# A nanobody against an archaeal DUF1320 protein

Let's begin with the surface our binder covers: a patch of helices and loops, where hydrophobic side chains lie among charged ones. It belongs to a DUF1320 domain-containing protein from a Nitrososphaeria archaeon.

Here is the target: MYVRYASKSMVIERLVPNPSERLEFENIYGADIESKLQAADAFIDAMLQGYVDVPLNDPPRILMEAAADCAAALFLFDRKDVESARELMARCEKLVEVFRSRFRYFGLAGATE

And here is the starting nanobody: QVQLVESGGGSVQAGGSLRLSCAASGNISSIYNMGWFRQGPGKEREGVASILTSDGSTYYTDSVKGRFTISQDNAKNTIYLQMNSLKPEDTAMYFCAGSRTDLPGGIFQGLYKYWGRGTQVTVSS

The predicted pose of the binder on its target:
Amino acid sequence: MYVRYASKSMVIERLVPNPSERLEFENIYGADIESKLQAADAFIDAMLQGYVDVPLNDPPRILMEAAADCAAALFLFDRKDVESARELMARCEKLVEVFRSRFRYFGLAGATE
Amino acid sequence: QVQLVESGGGSVQAGGSLRLSCAASGNISSIYNMGWFRQGPGKEREGVASILTSDGSTYYTDSVKGRFTISQDNAKNTIYLQMNSLKPEDTAMYFCAGSRTDLPGGIFQGLYKYWGRGTQVTVSS
Repeated sequence: MYVRYASKSMVIERLVPNPSERLEFENIYGADIESKLQAADAFIDAMLQGYVDVPLNDPPRILMEAAADCAAALFLFDRKDVESARELMARCEKLVEVFRSRFRYFGLAGATE
Repeated sequence: QVQLVESGGGSVQAGGSLRLSCAASGNISSIYNMGWFRQGPGKEREGVASILTSDGSTYYTDSVKGRFTISQDNAKNTIYLQMNSLKPEDTAMYFCAGSRTDLPGGIFQGLYKYWGRGTQVTVSS
């Protein structure tokens, strides 16, 4: 399944700051990271519902960064590092909030009655 | 907070052995992975070995496999690194590190939150 907001490398860079360790990390955990990116895309689309039409054809950098943060957070939740995961999830949510703040909520306005 | 204190470093001739210890104290219940890292002269810090605190499973970097052994004594909240067949390239400052992340298949520096001050190991030829 294709991931449209962020890449595996963006997630791995957050988890493994040392470039020389990234290939081994990807070999071991790459499939897990891909699964978390799919979940992060769905989570971001849910947070954008009612503010913009989803999915976005050309997502801006801020949403790419949010997706990488969210995917990294989901990975760390599975690996029991709840404190680090919460920090990254909060960053993800804040980035999405900043993006959507430039739009009015229209979800209820779209209802026919 | 968590405190990690290394001991057992020193100087030894090539072919010799050393045993490093790392005692953990403080709020350690959320540490799922303990490991040893090292930093040689002019080099980046690299992972050496790790152990999961729950089941004792271990991981080693290729350069030390067969020569180094990581182990734990959960009653003392201590991990050890038995270093055999030491080589001059093993010369480094050795650091104990702890992670809240349960990662059984590797040793990745950015996932270790707690660090000791290090103990020097010098291997002369």

Every structure and binding effect I describe is computed, and none is measured. Numbering runs sequentially along each chain, without an antibody scheme. Substitutions are always in the binder, and each variant is built on the incumbent, the best design so far. The first incumbent is the starting nanobody, which the modelling cannot place reliably on the target.

## 1. R100W

Relative to the incumbent, R100W is predicted to bind worse. It trades a flexible, positive side chain in the CDR3 loop for a bulky aromatic one. Neither design docks convincingly, so contacts cannot tell us why, and we keep the arginine.

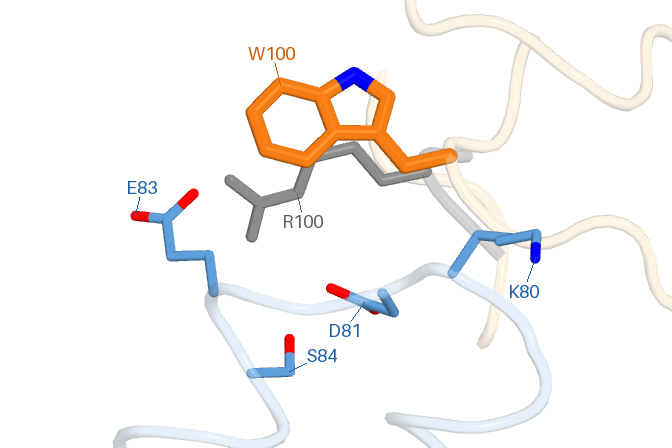
R100W near target K80, D81, E83 and S84, with the old side chain gray, the new one orange and target residues blue. Each close-up shows one of several predicted models, with close polar atoms joined by dashes; the text goes by what most predictions agree on, which may be fewer bonds.

## 2. G105R

I'd call G105R a big winner for predicted binding. The model now settles on a pose, with this CDR3 arginine lying against target I28 and its backbone hydrogen-bonding to target Y29. Its long aliphatic stem may supply packing that glycine cannot, and replacing glycine may also steady the loop. This becomes the incumbent.

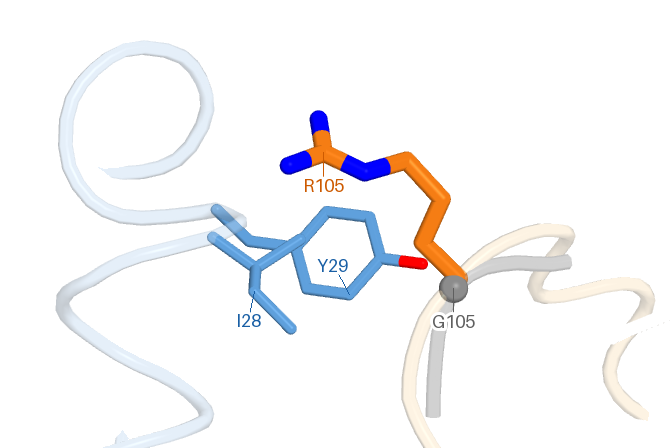
G105R beside target I28 and Y29.

## 3. T101V

The binder bearing T101V is expected to stick better than the incumbent. In CDR3, threonine rests on target R79 and hydrogen-bonds to D81. Valine gives up that bond but packs against L76, R79 and D81, while binder L111 gains contact with target V16. The two side chains are similar in size, so I infer that the site prefers a nonpolar one. We carry V101 forward.

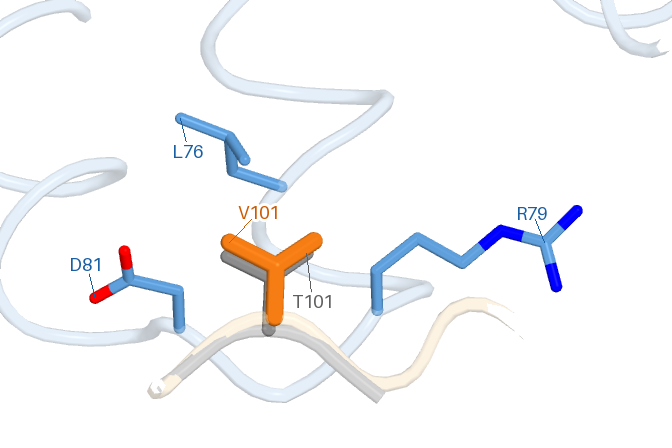
T101V among target L76, R79 and D81.

## 4. Y32H/R105K

The Y32H/R105K variant binds more tightly than the incumbent in the prediction. In CDR1, histidine keeps tyrosine's packing on target K80 and adds a hydrogen bond to its backbone. Lysine, like arginine, touches target I28 and bonds through its backbone to Y29. The added bond could help, but we cannot divide the credit between the substitutions. Both join the incumbent.

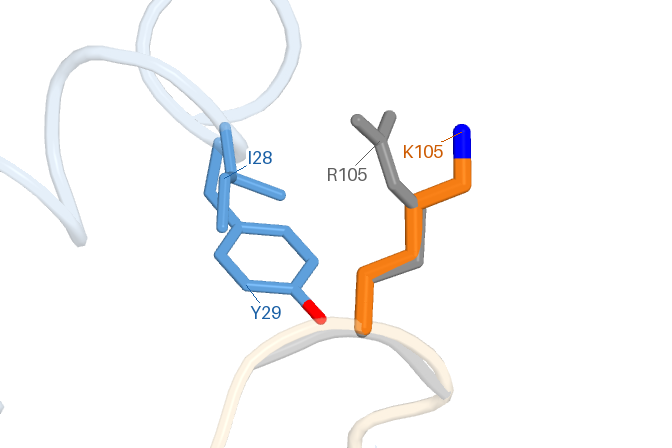
R105K beside target I28 and Y29.

## 5. Q109S

With Q109S in place, predicted binding is about the same. Serine preserves this CDR3 position's backbone hydrogen bond to target E21 and adds another, and binder Y59 bonds to target E24. However, binder H32 loses its bond to target K80, P104 leaves target Y29, and F108 leaves target E21. Gains and losses may cancel, and Q109 stays.

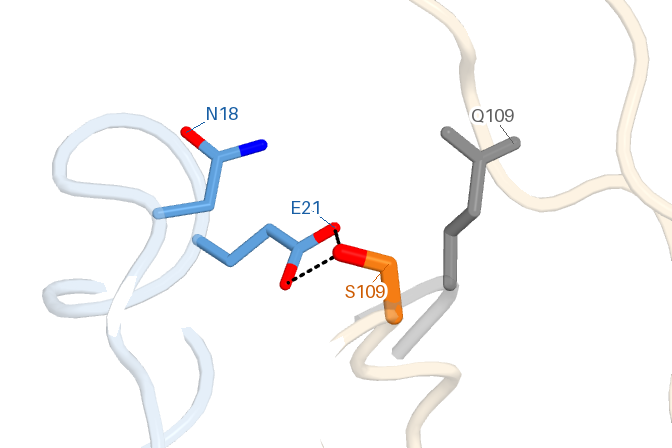
Q109S near target N18 and E21.

## 6. R100Y/K105Y

Relative to the incumbent, R100Y/K105Y is predicted to bind worse. R100 packs on target D81, forms salt bridges with D81 and E83, and hydrogen-bonds to S84; tyrosine retains only the packing. Y105 keeps the backbone bond to target Y29 but loses I28, and binder L111 comes away from target V16. Either substitution could be responsible, and we keep neither.

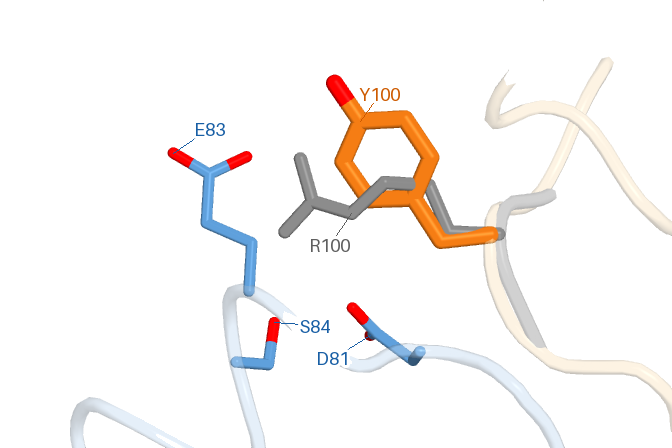
R100Y near target D81, E83 and S84.

## 7. Q109Y

I'd call Q109Y neutral for predicted binding. The backbone bond to target E21 persists, although binder F108 loses touch with target Y29. Glutamine, serine and tyrosine all fare alike here, which suggests that the main chain does the work. The incumbent stands.

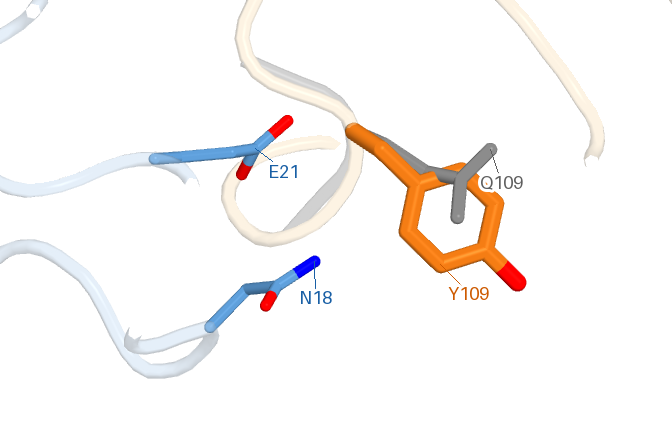
Q109Y near target N18 and E21.

## 8. L103Y/I107P

The binder bearing L103Y/I107P is expected to stick far worse than the incumbent. In CDR3, L103 nestles among target F25, Y29, F75 and R79, and tyrosine keeps all but Y29. Binder P104 and F108 also lose that ring, though F108 picks up target I28. Position 107 only grazes target E21, before and after. Tyrosine may be too large or polar for the hollow, or proline may distort the loop; this variant cannot say which. Both are dropped.

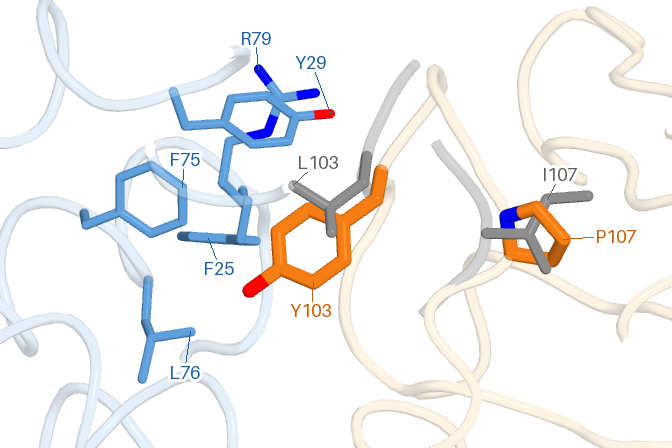
L103Y among target F25, Y29, F75, L76 and R79.

## 9. V101I

The V101I variant is modelled as binding about as tightly as the incumbent. Isoleucine meets the same target residues as valine, L76, R79 and D81, while binder F108 slips off target Y29. The extra carbon seems to fit without adding anything, so valine stays.

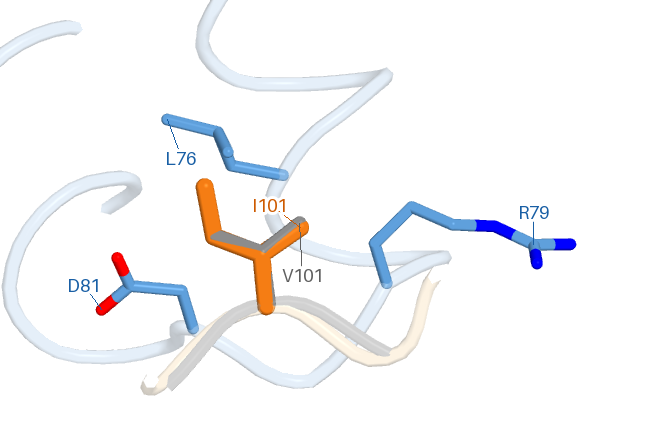
V101I among target L76, R79 and D81.

## 10. S54Q

With S54Q in place, computed binding is essentially unchanged. This CDR2 serine hardly reaches target K80, whereas the longer glutamine hydrogen-bonds to it. Binder F108 again loses target Y29. A bond between flexible side chains may be worth little when water can satisfy both, and we keep S54.

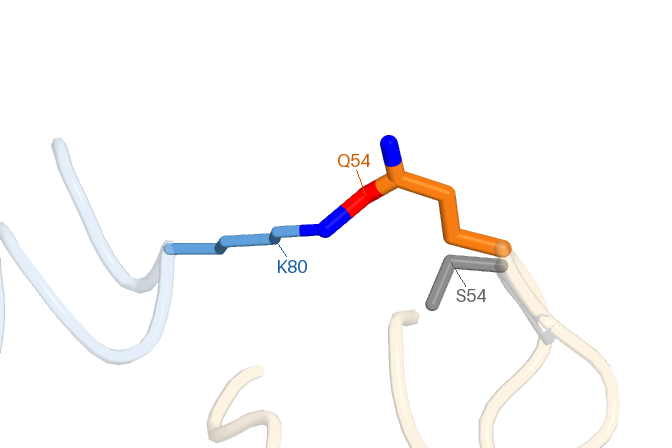
S54Q beside target K80.

## 11. G106R

Relative to the incumbent, G106R is predicted to bind worse. This CDR3 glycine just brushes target E24 and I28; arginine packs against both and forms a salt bridge with E24. But target Y29 loses its packing with binder P104 and F108, along with its bond to the K105 backbone. My inference is that accommodating arginine shifts the loop off Y29, costing more than the salt bridge returns. Glycine stays.

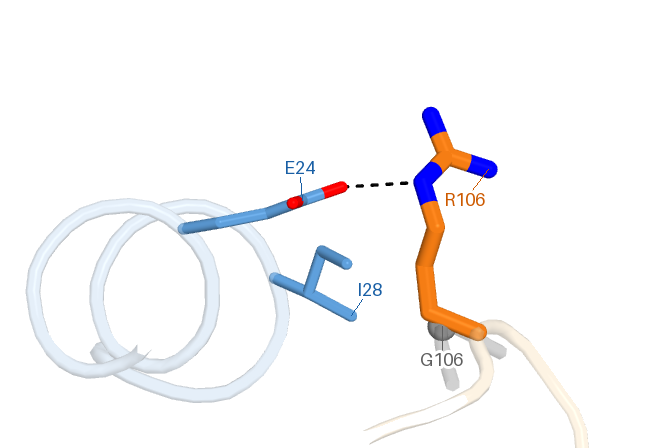
G106R beside target E24 and I28.

## 12. D102R

I'd call D102R neutral for predicted binding. This CDR3 aspartate makes a backbone-to-backbone hydrogen bond with target R79, packs on R79 and K80, and forms a salt bridge with K80. Arginine keeps everything except the salt bridge, and binder F108 loses target Y29. Since even charge reversal is tolerated, the backbone bond and packing probably matter more than the charge. The incumbent remains.

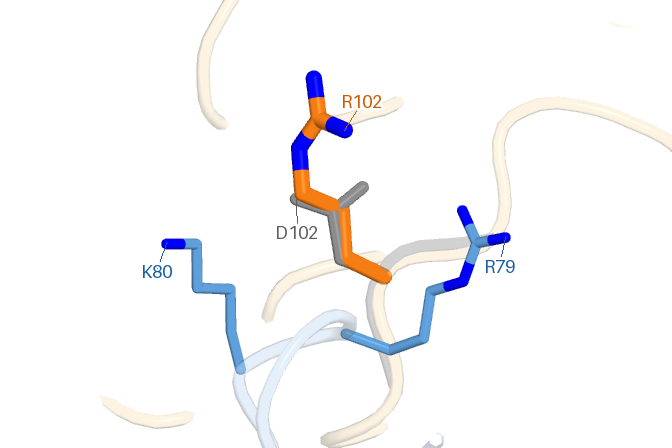
D102R against target R79 and K80.

## 13. D102N

The binder bearing D102N is expected to stick as well as the incumbent. Asparagine has nearly aspartate's shape without its charge, and it loses only the salt bridge to target K80. This cleaner comparison again suggests that the bridge is dispensable. With nothing gained, D102 stays.

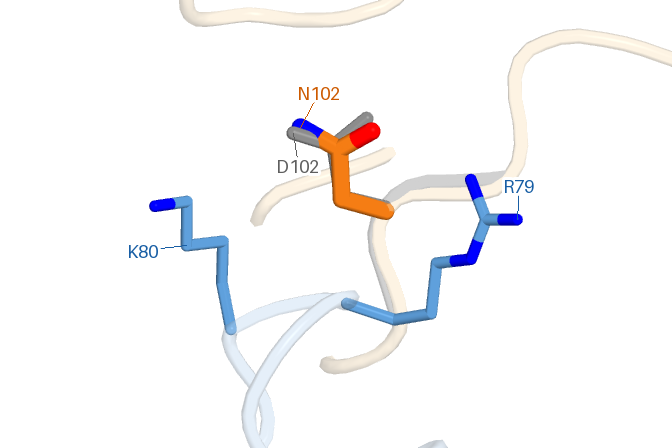
D102N against target R79 and K80.

## 14. H32R

The H32R variant is predicted to bind less tightly than the incumbent. Arginine, like histidine, packs on target K80 and bonds to its backbone, so the direct contacts don't explain the result. Elsewhere, binder D102 loses its salt bridge and P104 leaves target Y29, yet both losses have appeared in neutral variants. Perhaps a positive charge sits poorly beside target R79 and K80. We keep histidine.

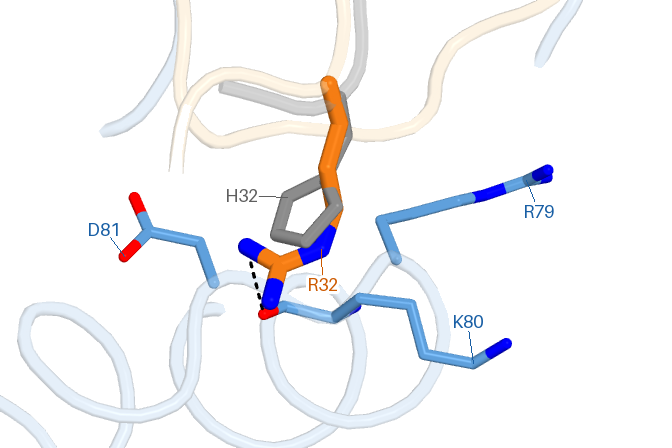
H32R near target R79, K80 and D81.

## 15. R100Q

With R100Q in place, predicted binding is about the same. Glutamine still packs on target D81 and hydrogen-bonds to E83, but both salt bridges and the bond to S84 go. A flexible polar side chain apparently suffices at this acidic patch, so the lost charge alone is unlikely to explain the aromatic variants. R100 stays.

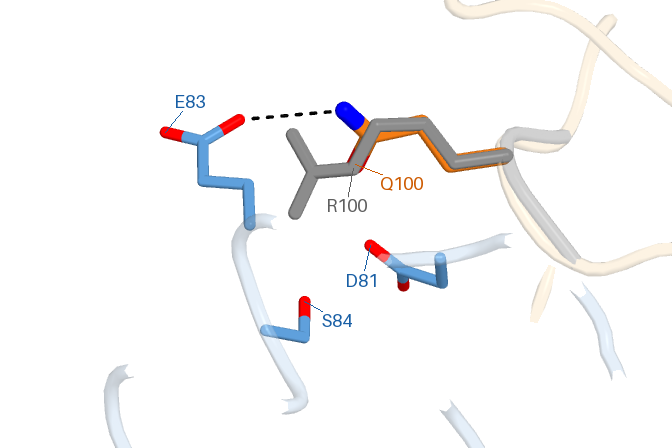
R100Q near target D81, E83 and S84.

## 16. V101A/F108Y

Relative to the incumbent, V101A/F108Y is predicted to bind about the same. Alanine loses target L76 and only skims R79 and D81. In CDR3, F108 lies across target E21, E24, F25 and Y29; tyrosine gives up Y29 but hydrogen-bonds to E24.

Around them, binder Y59 and Q109 gain bonds to target E24 and E21, respectively, and R100 packs on target E83. Binder H32 and G110 lose their bonds to target K80 and E21, and P104 leaves target Y29. The substitutions may offset each other, so we cannot call either neutral alone. Neither is kept.

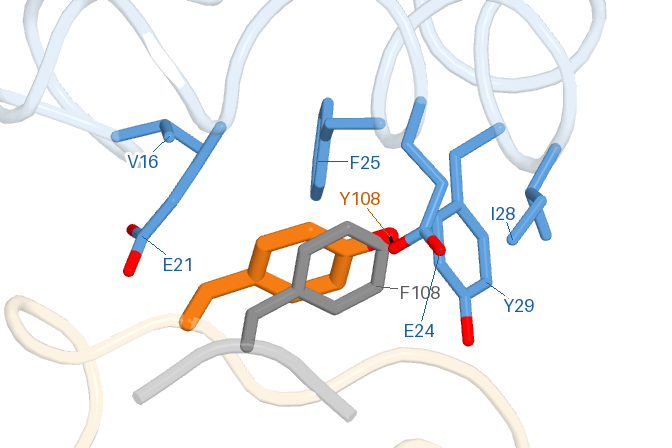
F108Y amid target V16, E21, E24, F25, I28 and Y29.

## What this target wants

The best design is Y32H/T101V/G105K, from variant 4. It has a confidently modelled interface and is predicted to bind far better than the start.

Here is its sequence: QVQLVESGGGSVQAGGSLRLSCAASGNISSIHNMGWFRQGPGKEREGVASILTSDGSTYYTDSVKGRFTISQDNAKNTIYLQMNSLKPEDTAMYFCAGSRVDLPKGIFQGLYKYWGRGTQVTVSS

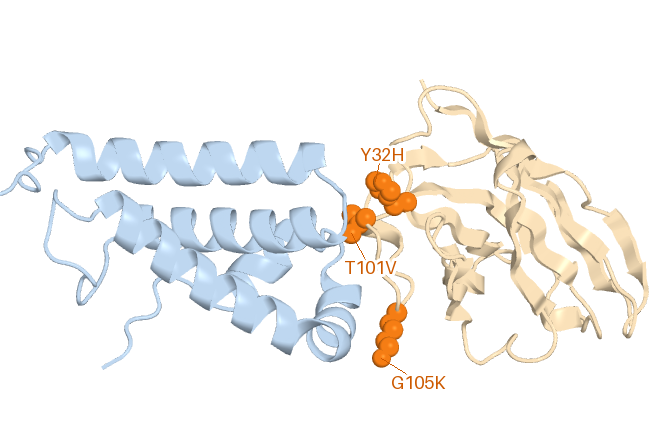
The final complex, with the target pale blue, the binder pale orange and side chains that differ from the start as orange spheres.

The predictions favor an interface carried by CDR3, with binder L103, P104 and F108 covering the aromatic patch around target F25 and Y29, and L111 resting on target V16. They favor a long, flexible side chain, lysine or arginine, at binder 105 against target I28, and valine or isoleucine at 101 against target L76. At 100, arginine or glutamine suits the acidic patch. At 32, histidine is the best-supported choice, though it arrives with a second substitution.

Binder 102, 109 and 110 supply backbone hydrogen bonds to target R79 and E21, and both 102 and 109 accept quite different side chains.

The predictions argue against arginine at 32 or 106, the L103Y/I107P and R100Y/K105Y pairs and, less securely, tryptophan at 100. Above all, they favor keeping the loop seated on target Y29 over adding a salt bridge or hydrogen bond nearby.